Our target was the transcription elongation factor SPT4 from Dikarya, or possibly one domain of it: MSSRSERACMLCGIIQPMKSFIDYGCPNCESLLHYQYNDNKQVQDCTSPSFEGLVALGEDNKGSWVARWLRIDSFTAGLYAVKVNGKLPPSIIAELEEQNVIYRPRDGSAED

And we began with this 82-residue minibinder: GRRNRLYPLRDPRTGRPLLVEIDADGRPVALDSPFPRASSDAEAERLMREALEDARRDGLRVPPERPISAAELARLWAALRR

The predicted pose of the binder on its target:
């Protein structure tokens, strides 16, 4: 059922095998986190093997109340963790802020 | 347009509440389990009630909770996975 190779992106919550992050990056966050261009280090630092809960989004999720309520309605179809244990490294947070992206941790501390 | 519907369900193995969203064409578009956000069954019930109240406040119709078999639940998960 659960795979030890699965990880959740700390920024968007999508759950993928580690190999998918390495080979293809994150379908939602690649322009920000650049998983494909950084050996395995970016994946190790910005995804977490410790996540809880599952939300499945289908292809037609743009009008989904659940997706909007969870703040993932702009994201691709896929599996998402409700809670992702871990935070992005401070240097990555700073880089996101330089791009006017405010990091909202998915560890259960964010309310919006 | 026609609006999506939220169906409160109950996991037949654990008794915990689940929420499925179905689009106007009858296709599932989201399935949310409040389990990891809840430290107890009572908290899961409270969180589900709050979510349904918020959805109704946003204008969604929320039918009464209906039972779901383990086979139906597995089919919902399969329909949502890619």
């Amino acid at each position: 059922m659960s795979s030890r190779s699965e990880r959740a992106c700390m920024l968007c919550g999508i759950i993928q095998p580690m190999k998918s992050f390495i080979d293809y990056g994150c379908p939602n966050c690649e322009s920000l986190l650049h998983y494909q261009y950084n050996d395995n280090k970016q994946v190790q630092d910005c995804t977490s093997p410790s996540f809880e809960g599952l939300v499945a989004l289908g292809e037609d999720n743009k009008g989904s109340w659940v997706a909007r309520w969870l703040r993932i309605d702009s994201f691709t179809a896929g599996l998402y963790a409700v809670k992702v244990n871990g935070k992005l490294p401070p240097s990555i947070i700073a880089e996101l802020e330089e791009q006017n992206v405010i990091y909202r941790p998915r560890d259960g501390s964010a309310e919006d | 347009g026609r609006r999506n519907r939220l169906y409160p369900l109950r996991d037949p193995r654990t008794g915990r509440p689940l929420l499925v969203e179905i689009d106007a064409d009858g296709r599932p578009v989201a399935l949310d389990s409040p389990f990891p956000r809840a430290s107890s069954d009572a908290e899961a019930e409270r969180l589900m009630r709050e979510a349904l109240e918020d959805a109704r406040r946003d204008g969604l119709r929320v039918p009464p909770e209906r039972p779901i078999s383990a086979a139906e639940l597995a089919r919902l998960w399969a329909a949502l996975r890619r």

Every verdict on binding here rests on computation, with neither the structures nor the outcomes measured by experiment.

Let's get our bearings at the site. The target offered a strand running through L54, V55 and A56, and a helix carrying W65, V66 and W69. The binder's third strand lay along the target's backbone, hydrogen-bonding to A56 and G58. Its first helix covered the two target tryptophans, and its second rested against target L54, A56 and L79. Each mutant was made from the running best, initially this starting design, and compared with it.

## Mutant 1: E21N

In terms of predicted binding, E21N was a step backward from the running best. On the binder's second strand, E21 had touched target S64, W65 and V66, hydrogen-bonding to the serine and to the backbone of the other two. Asparagine is shorter and uncharged, so it may have missed those bonds, although the mutant could not be placed reliably on the target.

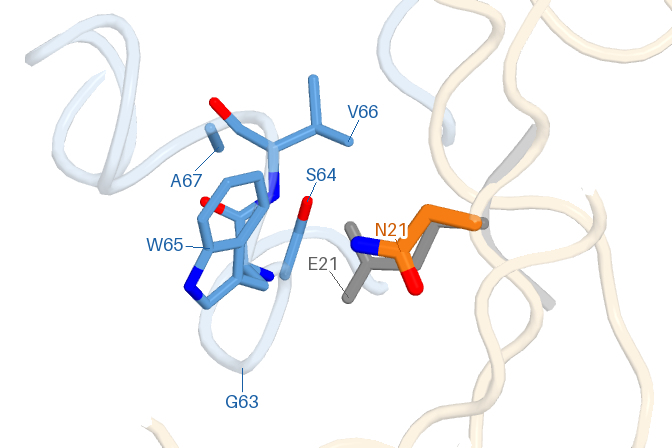
E21N laid onto the earlier pose near target S64, W65 and V66, with the old side chain gray, the new one orange and target residues blue. Throughout, dashed lines are the polar contacts of just the one model drawn; only those that persist from model to model count as bonds in the text.

## Mutant 2: L6N

The modelled interface after L6N was plausibly less stable. L6, on the binder's first strand, had rested against target W65, and with asparagine no dependable arrangement emerged. A polar amide is probably a poor substitute for leucine against an indole ring.

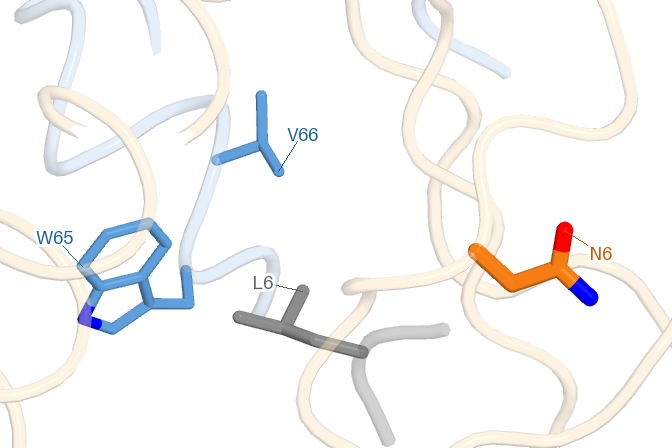
L6N laid onto the earlier pose, beside target W65 and V66.

## Mutant 3: A30G

Set against A30G, the running best was predicted to remain the better binder. A30, on the binder's third strand, had touched target V66; the mutant's placement was uncertain. Glycine removes the methyl group and loosens the backbone, and either could matter between two residues that hydrogen-bond to the target.

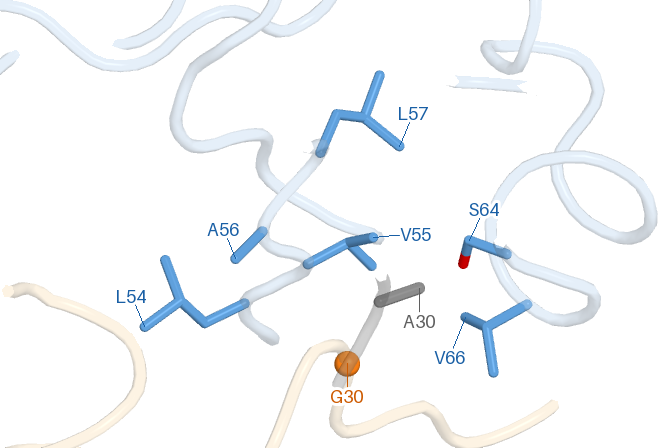
A30G with target V55, A56 and V66 among its neighbours.

## Mutant 4: E21F

Computed binding strength for E21F seemed lower than for the running best. Phenylalanine cannot reproduce glutamate's hydrogen bonds to target S64, W65 and V66. There was no trustworthy complex to inspect, but extra hydrophobic surface apparently did not compensate.

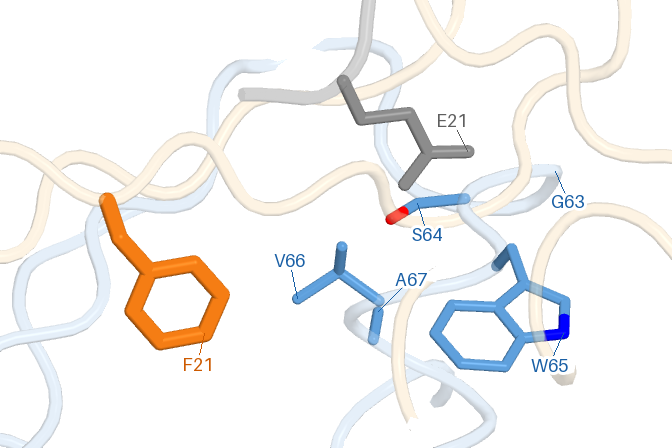
E21F superimposed on the earlier pose, near target S64, W65 and V66.

## Mutant 5: L6R

For predicted binding, L6R was a setback. Leucine's contact with target W65 gave way to an unresolved binding mode. You might expect arginine to stack on tryptophan, as it often does, but its length and charge perhaps fitted this spot poorly.

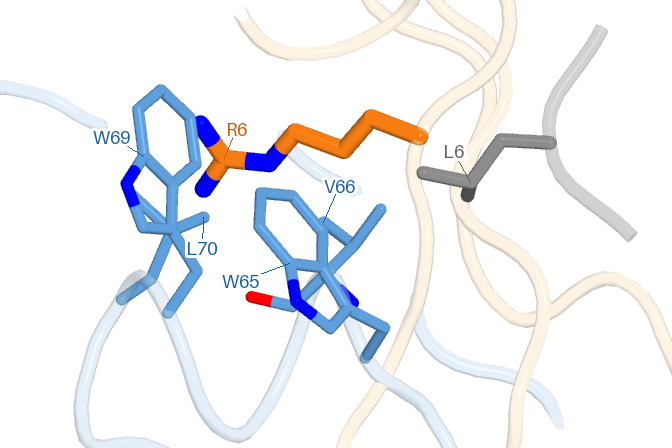
L6R laid onto the earlier pose, with target W65, V66, W69 and L70.

## Mutant 6: L6F

After L6F, the computed interface was plausibly less stable. This substitution kept a hydrophobic residue where leucine had met target W65, yet gave no convincing placement. Taken with asparagine and arginine, that suggested leucine's shape mattered as well as its greasiness. The starting design remained the running best.

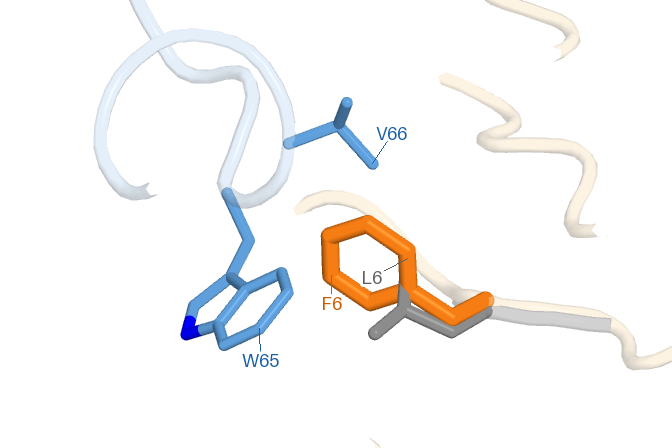
L6F superimposed on the earlier pose, beside target W65 and V66.

## Mutant 7: A38K

With A38K, the running best was predicted to be outperformed by a wide margin. A38, in a binder loop, had made no consistent contact, whereas lysine reached target E52 and formed a salt bridge. Elsewhere, binder S33 gained a backbone hydrogen bond with target L54, and binder D54 gained a hydrogen bond to target W69, while binder R37 left target V82. The charge pair may have helped seat the strand more fully. We carried A38K forward.

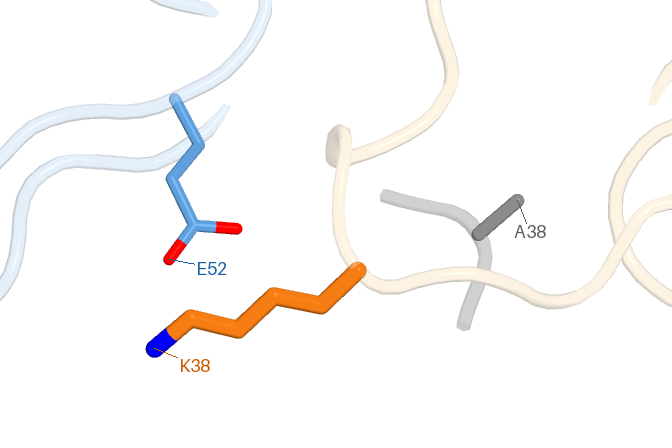
A38K and target E52, with the old binder laid onto the new pose.

## Mutant 8: D32L

Predicted binding strength for D32L seemed far higher than for the running best. On the binder's third strand, aspartate had lain against target V55 and V66. Leucine kept only the V55 contact, and binder L47 now met target V82. Burying a carboxylate among valines means stripping away its water for little return, so the likely benefit was removing that penalty. D32L joined A38K in the running best.

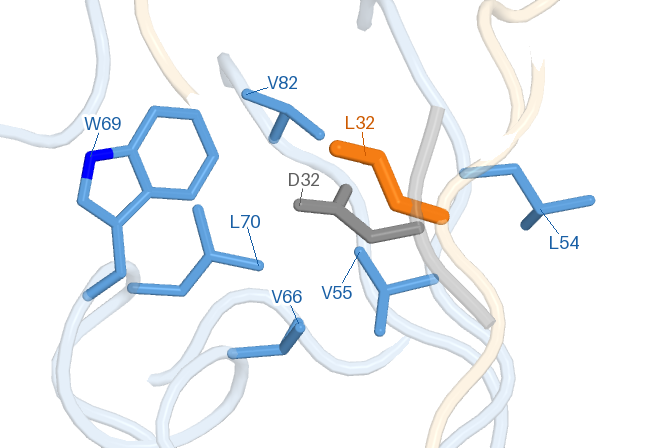
D32L amid target L54, V55, V66, W69, L70 and V82.

## Mutant 9: E21A

In terms of modelled binding, E21A was a large step backward. A methyl group offers none of glutamate's hydrogen bonds to target S64, W65 and V66, and no reliable complex emerged. Even the improved design appeared to depend on those bonds.

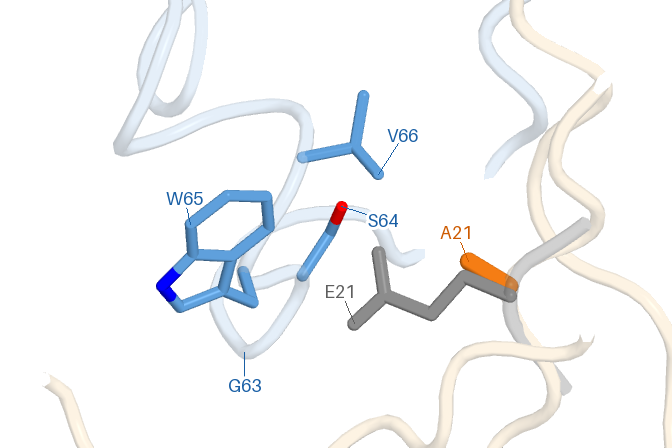
E21A laid onto the earlier pose, near target G63 through V66.

## Mutant 10: E50L

The predicted interface after E50L was plausibly as stable as before. E50, on the binder's first helix, only grazed target W69, and so did leucine. Hydrophobicity presumably earned little with so little surface to bury, and we kept glutamate.

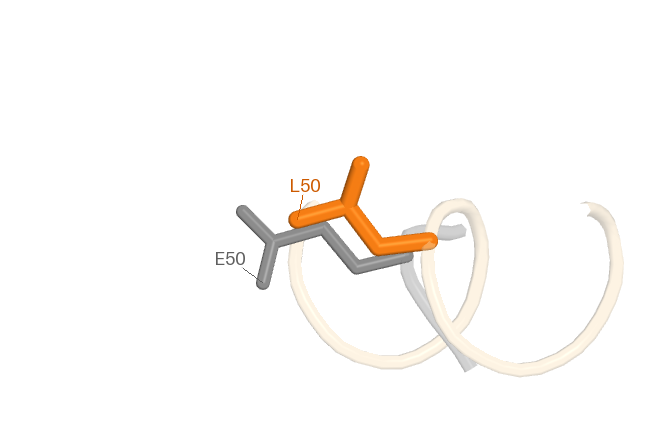
E50L, with no target residue close enough to be drawn.

## Mutant 11: E50P

With E50P, the running best was expected to be roughly matched as a binder. Proline also just brushed target W69, and a like-charge approach between binder E43 and target E52 disappeared. Proline can disturb a helix, but no net cost showed here. The substitution was not retained.

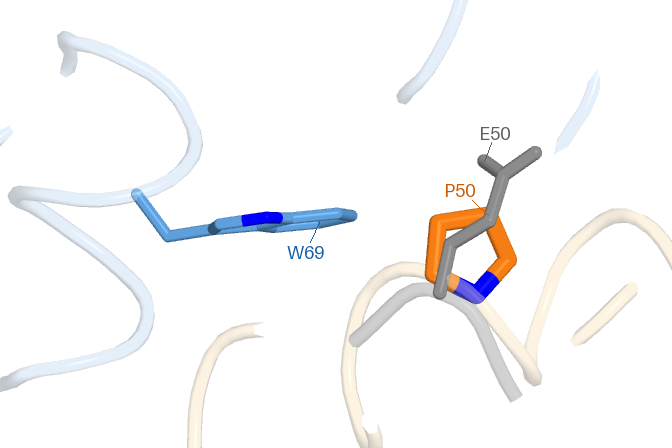
E50P beside target W69.

## Mutant 12: F35R

Modelled binding strength for F35R seemed higher than for the running best. In the loop after the binder's third strand, phenylalanine had merely skimmed target G53 and L54. Arginine lay against target F51 and hydrogen-bonded to the backbone of P49 and F51. A long side chain tipped with donors suits exposed carbonyls, which probably explains the gain. Binder L32 also picked up target W69, while binder W77 lost target L54. We carried F35R forward.

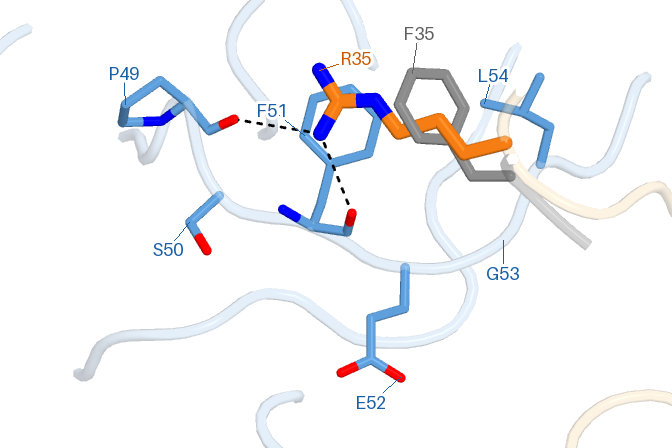
F35R alongside target P49 through L54.

## Mutant 13: E21Y

For computed binding, E21Y was a major setback. Tyrosine can hydrogen-bond, but its hydroxyl sits beyond a bulky ring and probably could not mimic glutamate's hold on target S64, W65 and V66. The mutant's position remained uncertain.

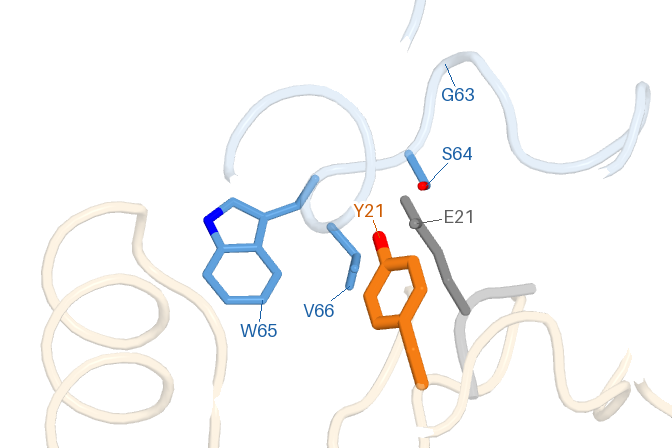
E21Y near target G63, S64, W65 and V66.

## Mutant 14: L32I

After L32I, the modelled interface was plausibly about as stable as before. Leucine had contacted target V55 and W69; isoleucine contacted V55 and V66. This patch seemed content with either aliphatic shape, and leucine stayed in the running best.

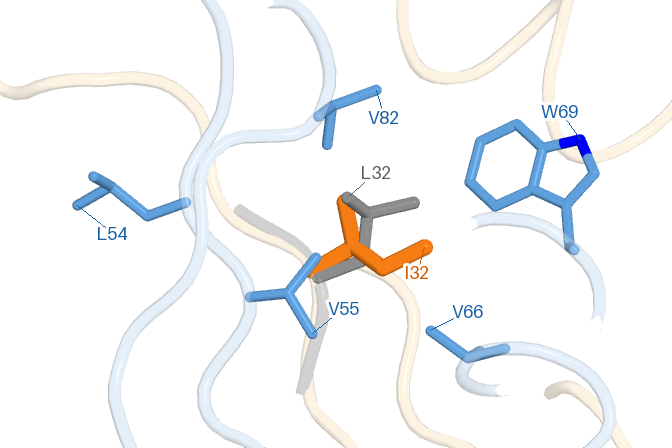
L32I among target L54, V55, V66, W69 and V82.

## Mutant 15: L47F

Compared with L47F, the running best was predicted to be the better binder. This residue on the binder's first helix traded target V82 for W69. Binder L32 lost target V55 and W69, and binder R35 lost its bond to target P49 and approached the like-charged K83. Although binder W77 regained target L54, the larger ring seemed to unsettle its neighbours.

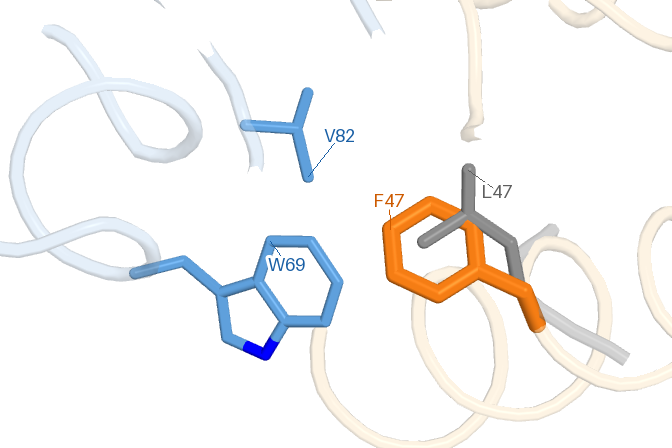
L47F with target W69 and V82, the old binder laid onto the new pose.

## Mutant 16: L32W

Predicted binding strength for L32W seemed far lower than for the running best. Tryptophan kept leucine's contacts with target V55 and W69 and added L70. Binder P36 and A51 also gained contacts, with target G53 and W65 respectively. But binder R35 gave up its hold on target P49 and F51, pairing with E52 instead. The indole may have been too bulky, shifting the adjoining loop.

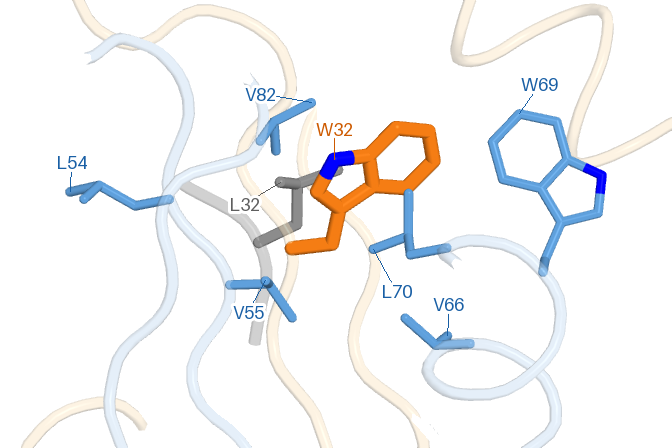
L32W with target V55, W69 and L70 among its neighbours.

## Mutant 17: E21K

In terms of expected binding, E21K was a long step backward. Glutamate had bonded to target S64, W65 and V66 at the start of a helix, where exposed backbone NH groups favor a negative charge. Lysine brought the opposite charge, a likely reason why no credible placement emerged.

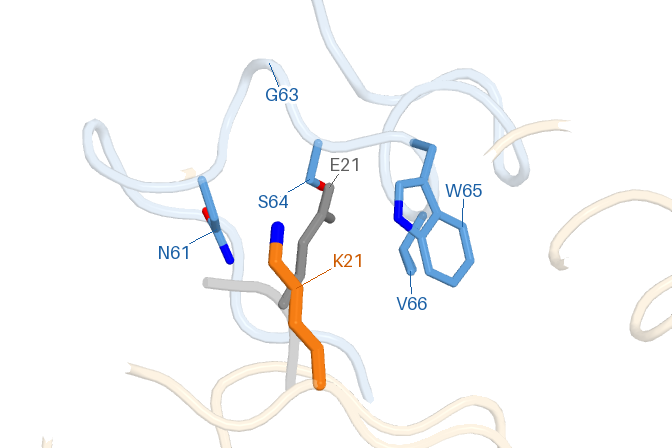
E21K near target N61 and G63 through V66.

## Mutant 18: A55L

The computed interface after A55L was plausibly as stable as before. On the binder's first helix, alanine had touched target W65, and leucine reached W69 too, while binder L47 gained target G53. In exchange, binder E21 stopped packing against target V66, and target W65 lost its contact with binder D54 and its hydrogen bond with D58. Those changes perhaps cancelled, and alanine stayed.

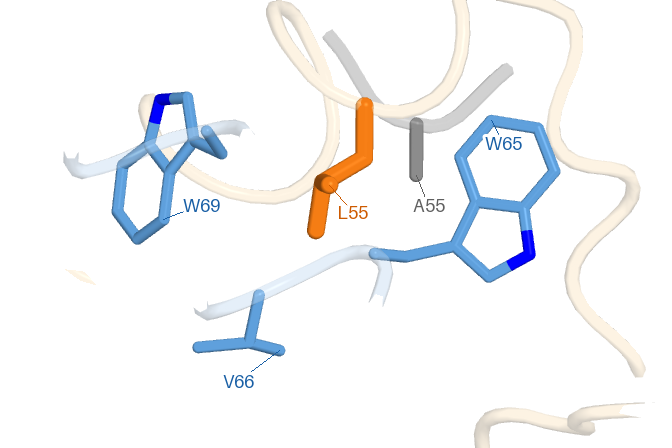
A55L beside target W65, V66 and W69.

## What the target wanted

The best design overall combined A38K, D32L and F35R, and was predicted to bind far better than the start, with a confidently modelled interface: GRRNRLYPLRDPRTGRPLLVEIDADGRPVALLSPRPRKSSDAEAERLMREALEDARRDGLRVPPERPISAAELARLWAALRR

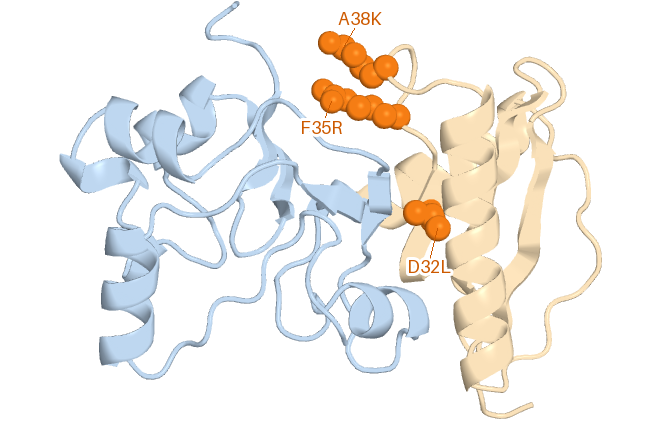
The final complex, with the target pale blue, the binder pale orange and the side chains changed by D32L, F35R and A38K as orange spheres.

So what should you take away? The predictions favored glutamate at binder position 21, apparently capping the target helix; asparagine, phenylalanine, alanine, tyrosine and lysine all fared worse. Nearby, they preferred binder L6 against target W65 over polar, charged or aromatic replacements, and binder A30 against target V66 over glycine.

Binder V29, L31 and S33 paired with the target's backbone, while the first helix covered target W65 and W69. Within that frame, the models favored a medium aliphatic residue, leucine or isoleucine, at binder position 32 against target V55, and leucine at 47 against target V82. Binder positions 50 and 55 tolerated the substitutions tried, without benefit.

Toward target P49 through E52, the predictions favored long, positive binder side chains: arginine at 35 for backbone hydrogen bonds, and lysine at 38. The lysine's salt bridge was no longer among the final contacts, so its lasting role was less clear.

To follow these predictions, keep the glutamate at 21, avoid burying an acid at 32, and be wary of aromatic bulk at 6, 32 and 47, where leucine did better.